Scientist: A tryptophan in a target loop sits at this site on CcdB, a toxin from Enterobacterales. Our binder is a nanobody, numbered sequentially along its chain, as is the target.

The target is: MLKQFNVYRNPSPATSKIWPYYIIIQNDCYEDLTTRTIVPLMQNRSLSLWHRHIAPKINIEFDTWVLYAPMITNLNILKINHNDFVCNLKSARHDVVAAVDALITGI

The starting nanobody is: QVQLQESGGGLEQPGGSLRLSCATSGVSFIRTLLGWYRQAPGKQRELVATFISEDIIFYADFVEGRFTISRDNAKNTVYLQMNGLRPEDTAVYYCHALQIYNPPADTEEYWGQGTQVTVSS

Computed backbone of the complex, before any changes:
């Protein structure tokens, strides 16, 4: 249900213009936890100052988004609403892993 | 407690320039987005520009490269340099702090009192 690489709409009026979506990055083997590790997705509007390796571009349907690893966090599963589900973006695996690795290791 | 105070608004002619300032206090720079919104008469408040991080800035499309947000952390001040002013830029401009406890939705907003910018036609 709350699977790795599931993308959800951000329901918050305060932040949804900046981060319209978020993606679950937590591996499914930890599905019994009450939280999920997530990364917000940003609109592709402010590219000139981006560090590409920690904020890679990913494609969802017909649009390009920026995976913003510096804002990695967790959500309580009760705050993840199935009605906000968009898609599962398994194709982003390489970009997700690389961004988190770059953020943590600096390589 | 968070306090935000804007200054620098006024009356300008088309093509003119203004520099808005927002003095901040009680703001943590970690996971706090500092920026500017505006509200024209009869319209909803809209994002103009915001820092997402020290190095990453979001600008609304209508800015079209005319405005530049900057900050001086030593003075706890955020600026909006407004060039190429147009009559449609007439609005109250608000300093805004978004404190992010747990993104994307667990946040708290703080607003300044606003400063009026008027661009004559």
């Amino acid at each position: 249900m709350l699977k790795q690489f599931n993308v959800y709409r951000n329901p918050s009026p305060a932040t949804s213009k900046i981060w319209p979506y978020y993606i679950i990055i937590q591996n499914d083997c930890y599905e019994d936890l009450t939280t999920r590790t997530i990364v917000p997705l940003m609109q592709n509007r402010s590219l000139s100052l981006w560090h590409r390796h920690i904020a890679p571009k990913i494609n969802i349907e017909f649009d390009t988004w920026v995976l913003y690893a510096p804002m990695i966090t967790n959500l309580n599963i009760l705050k993840i609403n199935h009605n906000d589900f968009v898609c599962n973006l398994k194709s982003a695996r390489h970009d997700v892993v690389a961004a988190v690795d770059a953020l943590i290791t600096g390589i | 407690q968070v306090q935000l105070q804007e200054s620098g608004g006024g009356l300008e002619q088309p093509g003119g320039s203004l520099r808005l300032s927002c003095a901040t206090s009680g703001v943590s720079f970690i996971r706090t987005l500092l920026g500017w919104y505006r509200q024209a008469p009869g319209k909803q408040r809209e994002l103009v520009a915001t820092f997402i991080s020290e190095d990453i800035i979001f600008y609304a499309d209508f800015v079209e490269g005319r405005f530049t947000i900057s900050r001086d952390n030593a003075k706890n001040t955020v600026y909006l340099q407004m060039n190429g002013l147009r009559p449609e830029d007439t609005a109250v401009y608000y300093c805004h702090a978004l404190q992010i406890y747990n993104p994307p939705a667990d946040t708290e907003e703080y607003w300044g009192q606003g400063t009026q910018v008027t661009v004559s036609s």

Colleague: That is the target's Trp19, contacted by the binder's Leu33 and Ile100. All structures and outcomes here are predictions, with no measured affinities behind them. Each mutant is compared with the template, the best design so far.

Scientist: Binder Ile57, in CDR2, has no steady target contact. Does I57M raise binding?

Colleague: It doesn't; predicted binding is flat. Methionine only grazes the target's Arg45 and Ser46.

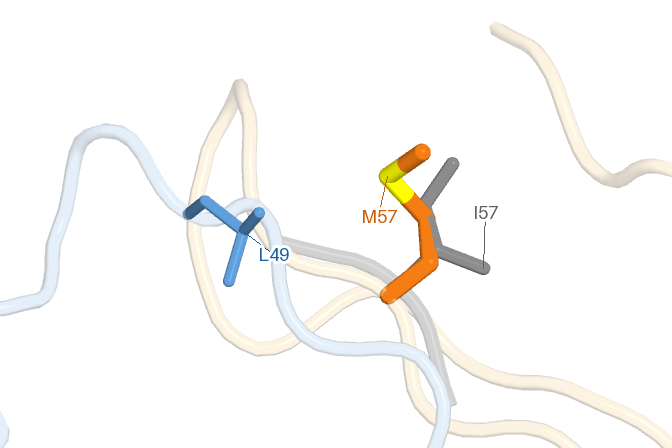
I57M near target Leu49, with the old side chain gray, the new one orange and the target's residues blue. The close-ups each come from a single predicted structure, whose polar contacts are dashed; only those that persist from model to model count as bonds in the text.

Scientist: Ile52, also in CDR2, rests against target Ile18 and Met42. What is expected of I52V?

Colleague: Binding likely comparable to the template's. The shorter valine loses Met42 but keeps Ile18, which the binder's Leu33 and Phe58 now also reach, perhaps compensating.

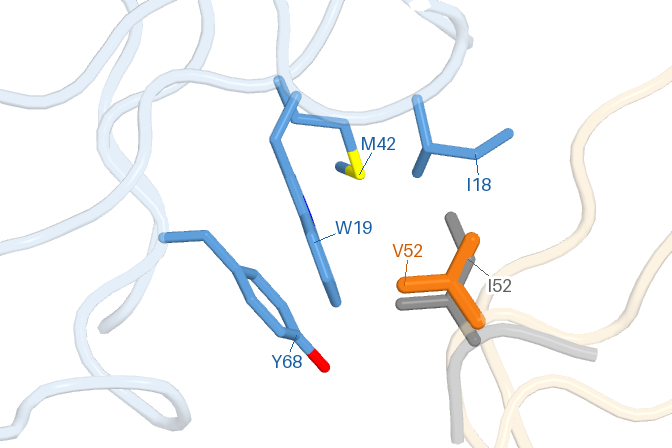
I52V with target Ile18, Trp19, Met42 and Tyr68.

Scientist: Asp55 in CDR2 brushes target His51. Is D55S beneficial?

Colleague: No, it is predicted to be inconsequential. Serine makes no lasting contact, so the acid probably contributed little.

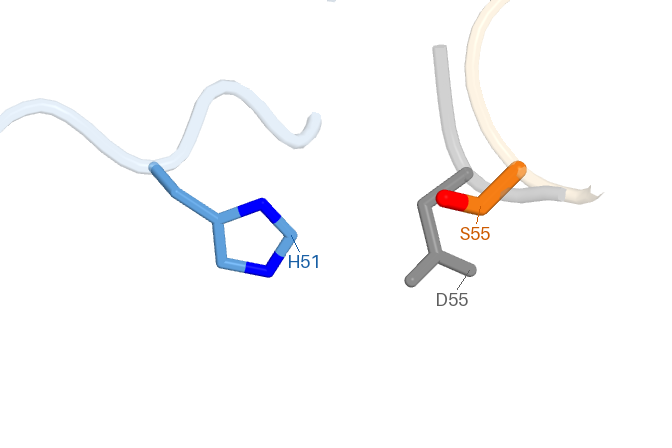
D55S beside target His51.

Scientist: In CDR3, Asn102 hydrogen-bonds to target Thr73 and the backbone of Asn74. With N102I, would binding get stronger?

Colleague: No, modelled binding would stay about the same. Isoleucine's side chain cannot form those bonds and only skims target Thr73, Asn74 and Leu75, so they seem dispensable in this template.

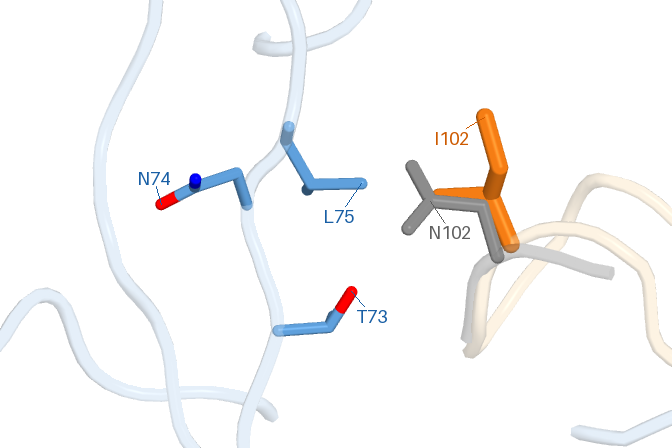
N102I with target Thr73, Asn74 and Leu75.

Scientist: Thr50 in CDR2 lies against target Ile18. How does T50K alter the interaction?

Colleague: The predicted interaction is diminished. The mutant's placement is uncertain, but a long, charged side chain plausibly suits this nonpolar contact poorly.

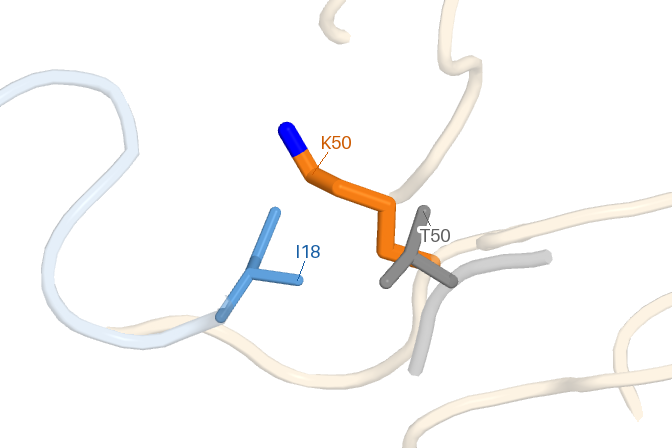
T50K beside target Ile18.

Scientist: Ser53 in CDR2 only just reaches target Tyr68. Which way would S53G move binding?

Colleague: Neither way; the prediction stays put. There is no reliable structure to interpret, though serine had little contact to lose.

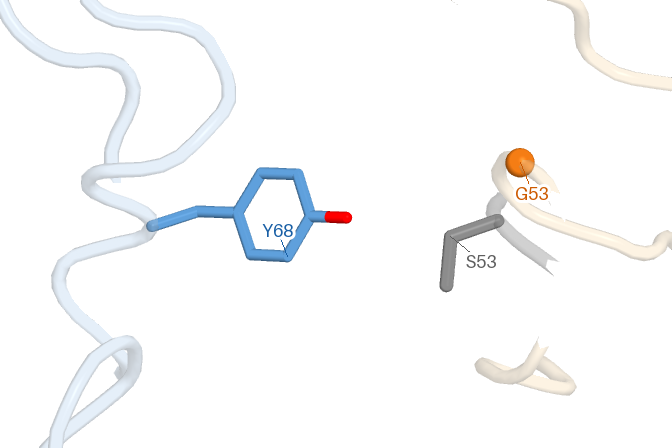
S53G near target Tyr68.

Scientist: Does S53W, replacing that same serine, raise binding?

Colleague: It doesn't; computed binding is level. Tryptophan settles against target Met71, while contacts elsewhere come and go, including the loss of binder Glu109's contact with target Ala14. These shifts may cancel out.

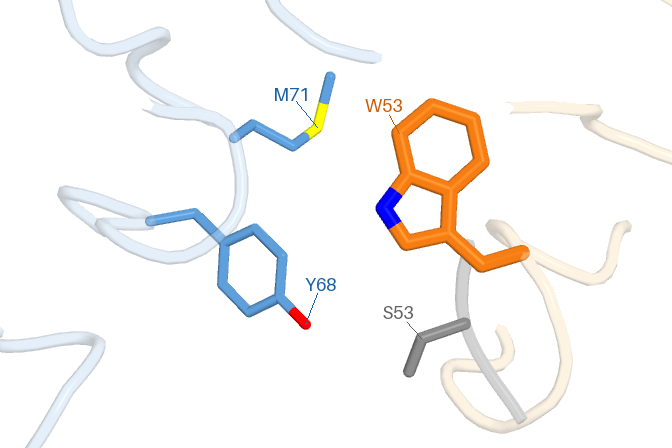
S53W with target Tyr68 and Met71.

Scientist: And the expected outcome of S53K?

Colleague: Binding is likely impaired, with no dependable pose to show why. Since both glycine and tryptophan are tolerated, I suspect charge more than size.

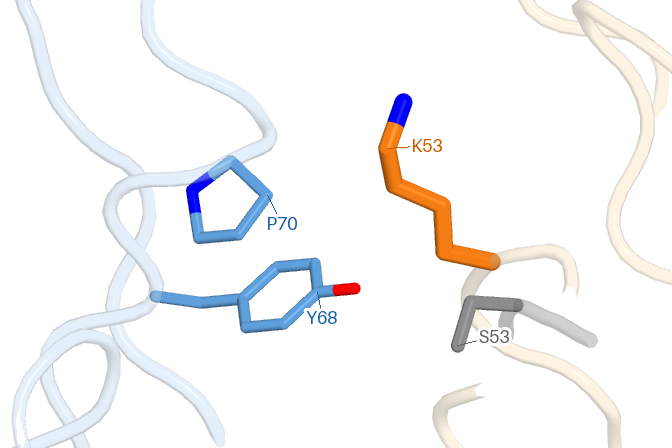
S53K near target Tyr68 and Pro70.

Scientist: Pro103 in CDR3 sits against target Met71 and Thr73. Is P103L beneficial?

Colleague: Yes, it is predicted to be, and this mutant becomes the template. Leucine gives up Thr73 but keeps Met71 and reaches the target's Thr15, Trp19 and Pro40. Binder Ile100 also gains contact with target Met71. The longer side chain appears to enter a largely hydrophobic pocket that proline left unfilled.

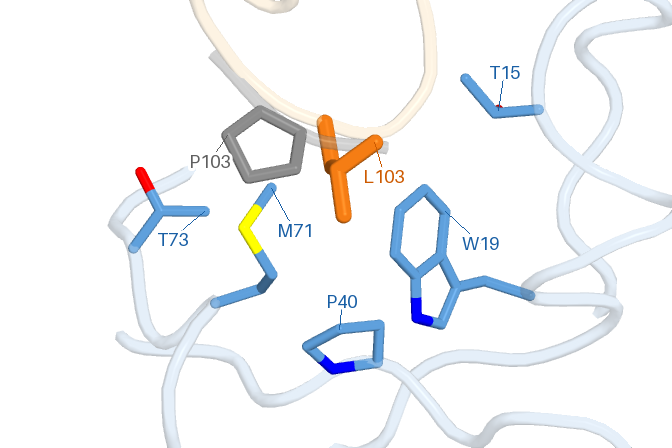
P103L with target Thr15, Trp19, Pro40, Met71 and Thr73.

Scientist: In this template, CDR2's Phe58 contacts target Ile18, Gln43 and Arg45. Would F58L strengthen binding?

Colleague: No, predicted binding would hardly change. Leucine loses Gln43 but retains Ile18 and Arg45, suggesting that a nonpolar side chain serves here without a ring.

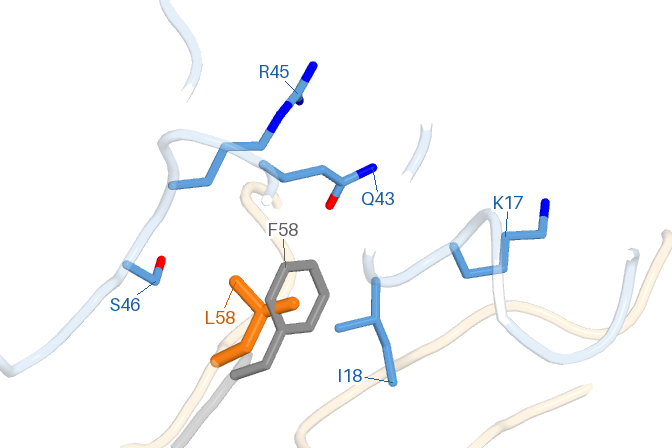
F58L with target Lys17, Ile18, Gln43, Arg45 and Ser46.

Scientist: Pro104 in CDR3 touches target Asn10, Pro11 and Leu75, and its backbone hydrogen-bonds to Ser12 and Thr15. What does P104V do to the interaction?

Colleague: It greatly enhances it in the prediction, so the template now carries P103L/P104V. Valine nestles against target Pro11, Tyr22 and Leu75. The old backbone bonds go, as does binder Asn102's bond to target Thr73, but binder Leu103 gains a backbone hydrogen bond to target Thr15. Removing proline's ring may let the loop reseat while valine covers a hydrophobic patch.

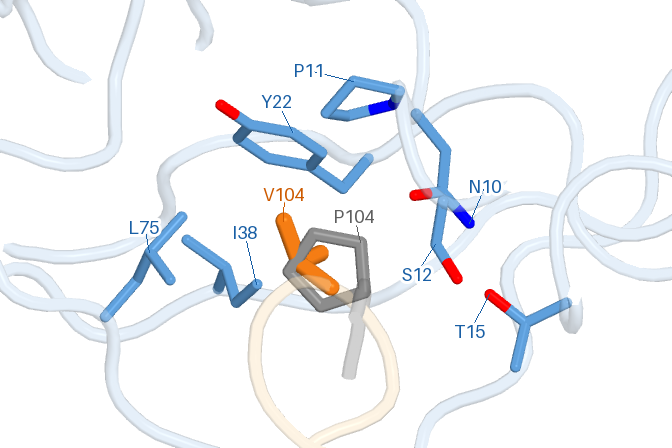
P104V with target Asn10, Pro11, Ser12, Thr15, Tyr22, Ile38 and Leu75.

Scientist: Leu33 in CDR1 leans on target Trp19. In what direction would L33F move binding?

Colleague: Downward, by the prediction. Phenylalanine keeps Trp19 and adds target Ile18, but the binder's Thr50, Ile52 and Leu103 lose the target's Ile18, Tyr68 and Met71, respectively. The ring probably displaces its neighbors.

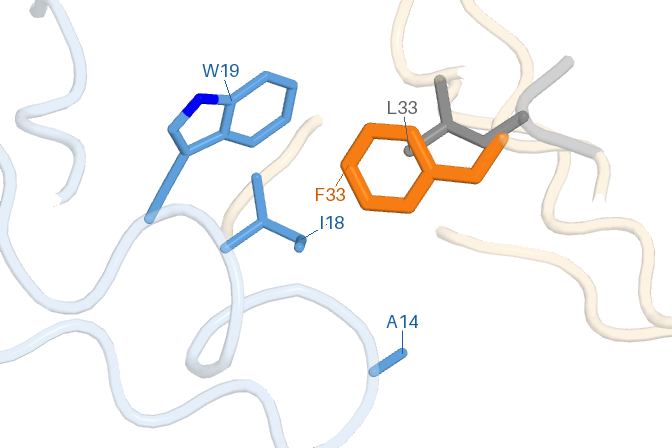
L33F with target Ala14, Ile18 and Trp19.

Scientist: Back to Thr50, against target Ile18. Does T50L raise binding?

Colleague: It doesn't; it lowers predicted binding. Leucine still touches Ile18, but binder Ile52 comes away from target Ile18, Trp19 and Tyr68. With lysine also unfavorable, space here seems limited, even for an uncharged residue.

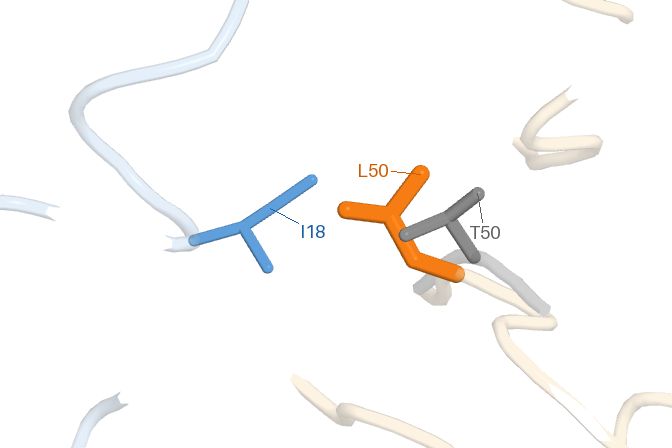
T50L beside target Ile18.

Scientist: Asn102 still hydrogen-bonds to the backbone of target Asn74. What is expected of N102L?

Colleague: Likely much weaker binding than the template's. Leucine merely brushes target Thr73 and Asn74, while binder Thr50 loses target Ile18 and binder Leu103 loses target Met71. Isoleucine was tolerated earlier, so the missing bond alone is an incomplete explanation. Leucine's shape or the altered loop could matter, and these mutants cannot tell us which.

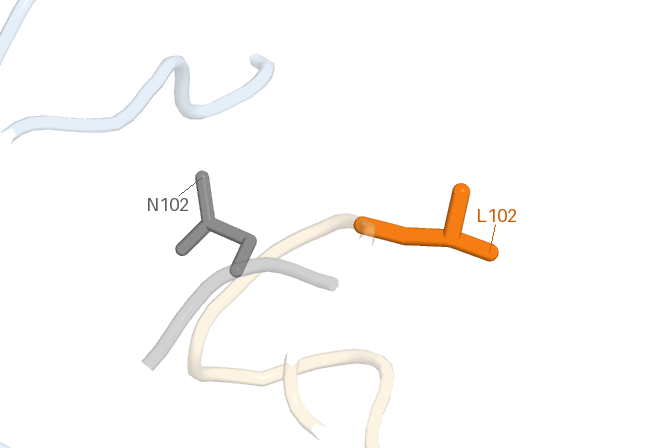
N102L, with the old binder laid onto the new pose and no target residue close enough to draw.

Scientist: Leu103 now contacts target Pro40 and Met71, with its backbone bonded to Thr15. Can L103F be regarded as beneficial?

Colleague: Yes, the prediction improves, and it joins Val104 in the template. Phenylalanine keeps those contacts and adds target Trp19, Tyr22, Ile38 and Thr73. Its broad ring likely fills the pocket more completely, with aromatic neighbors to pack against.

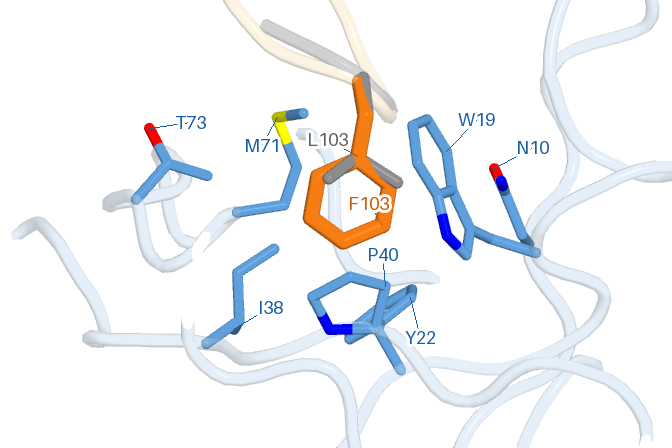
L103F with target Asn10, Trp19, Tyr22, Ile38, Pro40, Met71 and Thr73.

Scientist: Tyr59, in CDR2, makes glancing contact with target Arg45. Would Y59F make binding stronger?

Colleague: No, it is expected to stay much the same. Phenylalanine touches Arg45 just as lightly, so the hydroxyl seems unimportant.

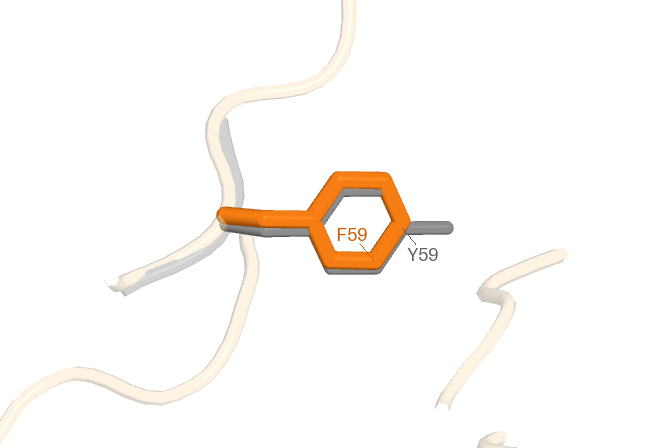
Y59F, with no target residue near enough to draw.

Scientist: Phe103 occupies that pocket by target Trp19, Tyr22 and Met71. How does F103N alter the interaction?

Colleague: The modelled interaction is greatly diminished. Asparagine touches target Thr73 and hydrogen-bonds to the backbone of Asn74, a bond binder Asn102 loses. The ring's other packing and the backbone bond to target Thr15 disappear. A small polar group apparently cannot replace the buried hydrophobic surface.

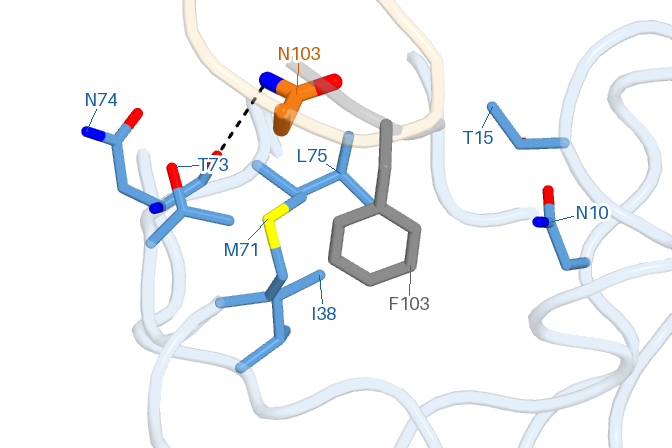
F103N with target Asn10, Thr15, Ile38, Met71, Thr73, Asn74 and Leu75.

Scientist: Which design comes out best overall?

Colleague: The one with P103F/P104V relative to the start. It is predicted to bind far better, with a confidently modelled interface.

Its sequence is: QVQLQESGGGLEQPGGSLRLSCATSGVSFIRTLLGWYRQAPGKQRELVATFISEDIIFYADFVEGRFTISRDNAKNTVYLQMNGLRPEDTAVYYCHALQIYNFVADTEEYWGQGTQVTVSS

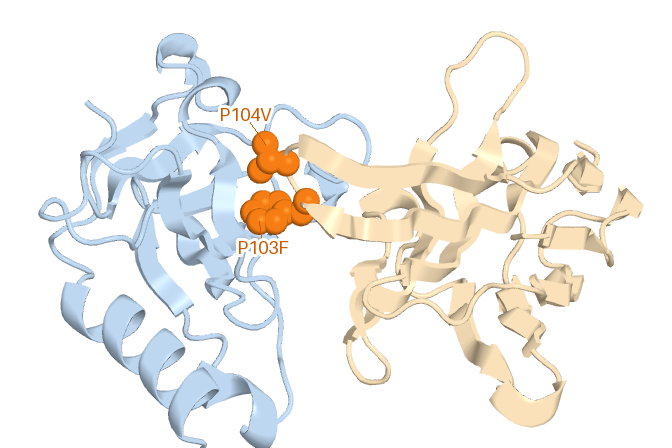
The final complex, with the target pale blue, the binder pale orange and the side chains that differ from the start as orange spheres.

Scientist: So what does this target want from a binder?

Colleague: The predictions favor hydrophobic packing from CDR3. At binder position 103, phenylalanine does best among the residues tried, filling the pocket lined by target Trp19, Tyr22, Ile38, Pro40 and Met71. At 104, valine suits target Pro11, Tyr22 and Leu75. Beside them, the predictions support keeping Asn102, bonded to the backbone of target Asn74.

Around target Ile18 and Trp19, they favor the binder's existing Leu33 and compact Thr50, with some latitude for smaller nonpolar residues at 52 and 58. The changes tried at 55, 57 and 59 make little difference. They argue against extra bulk at 33 or 50, lysine at 53, leucine at 102, and a small polar residue such as asparagine at 103.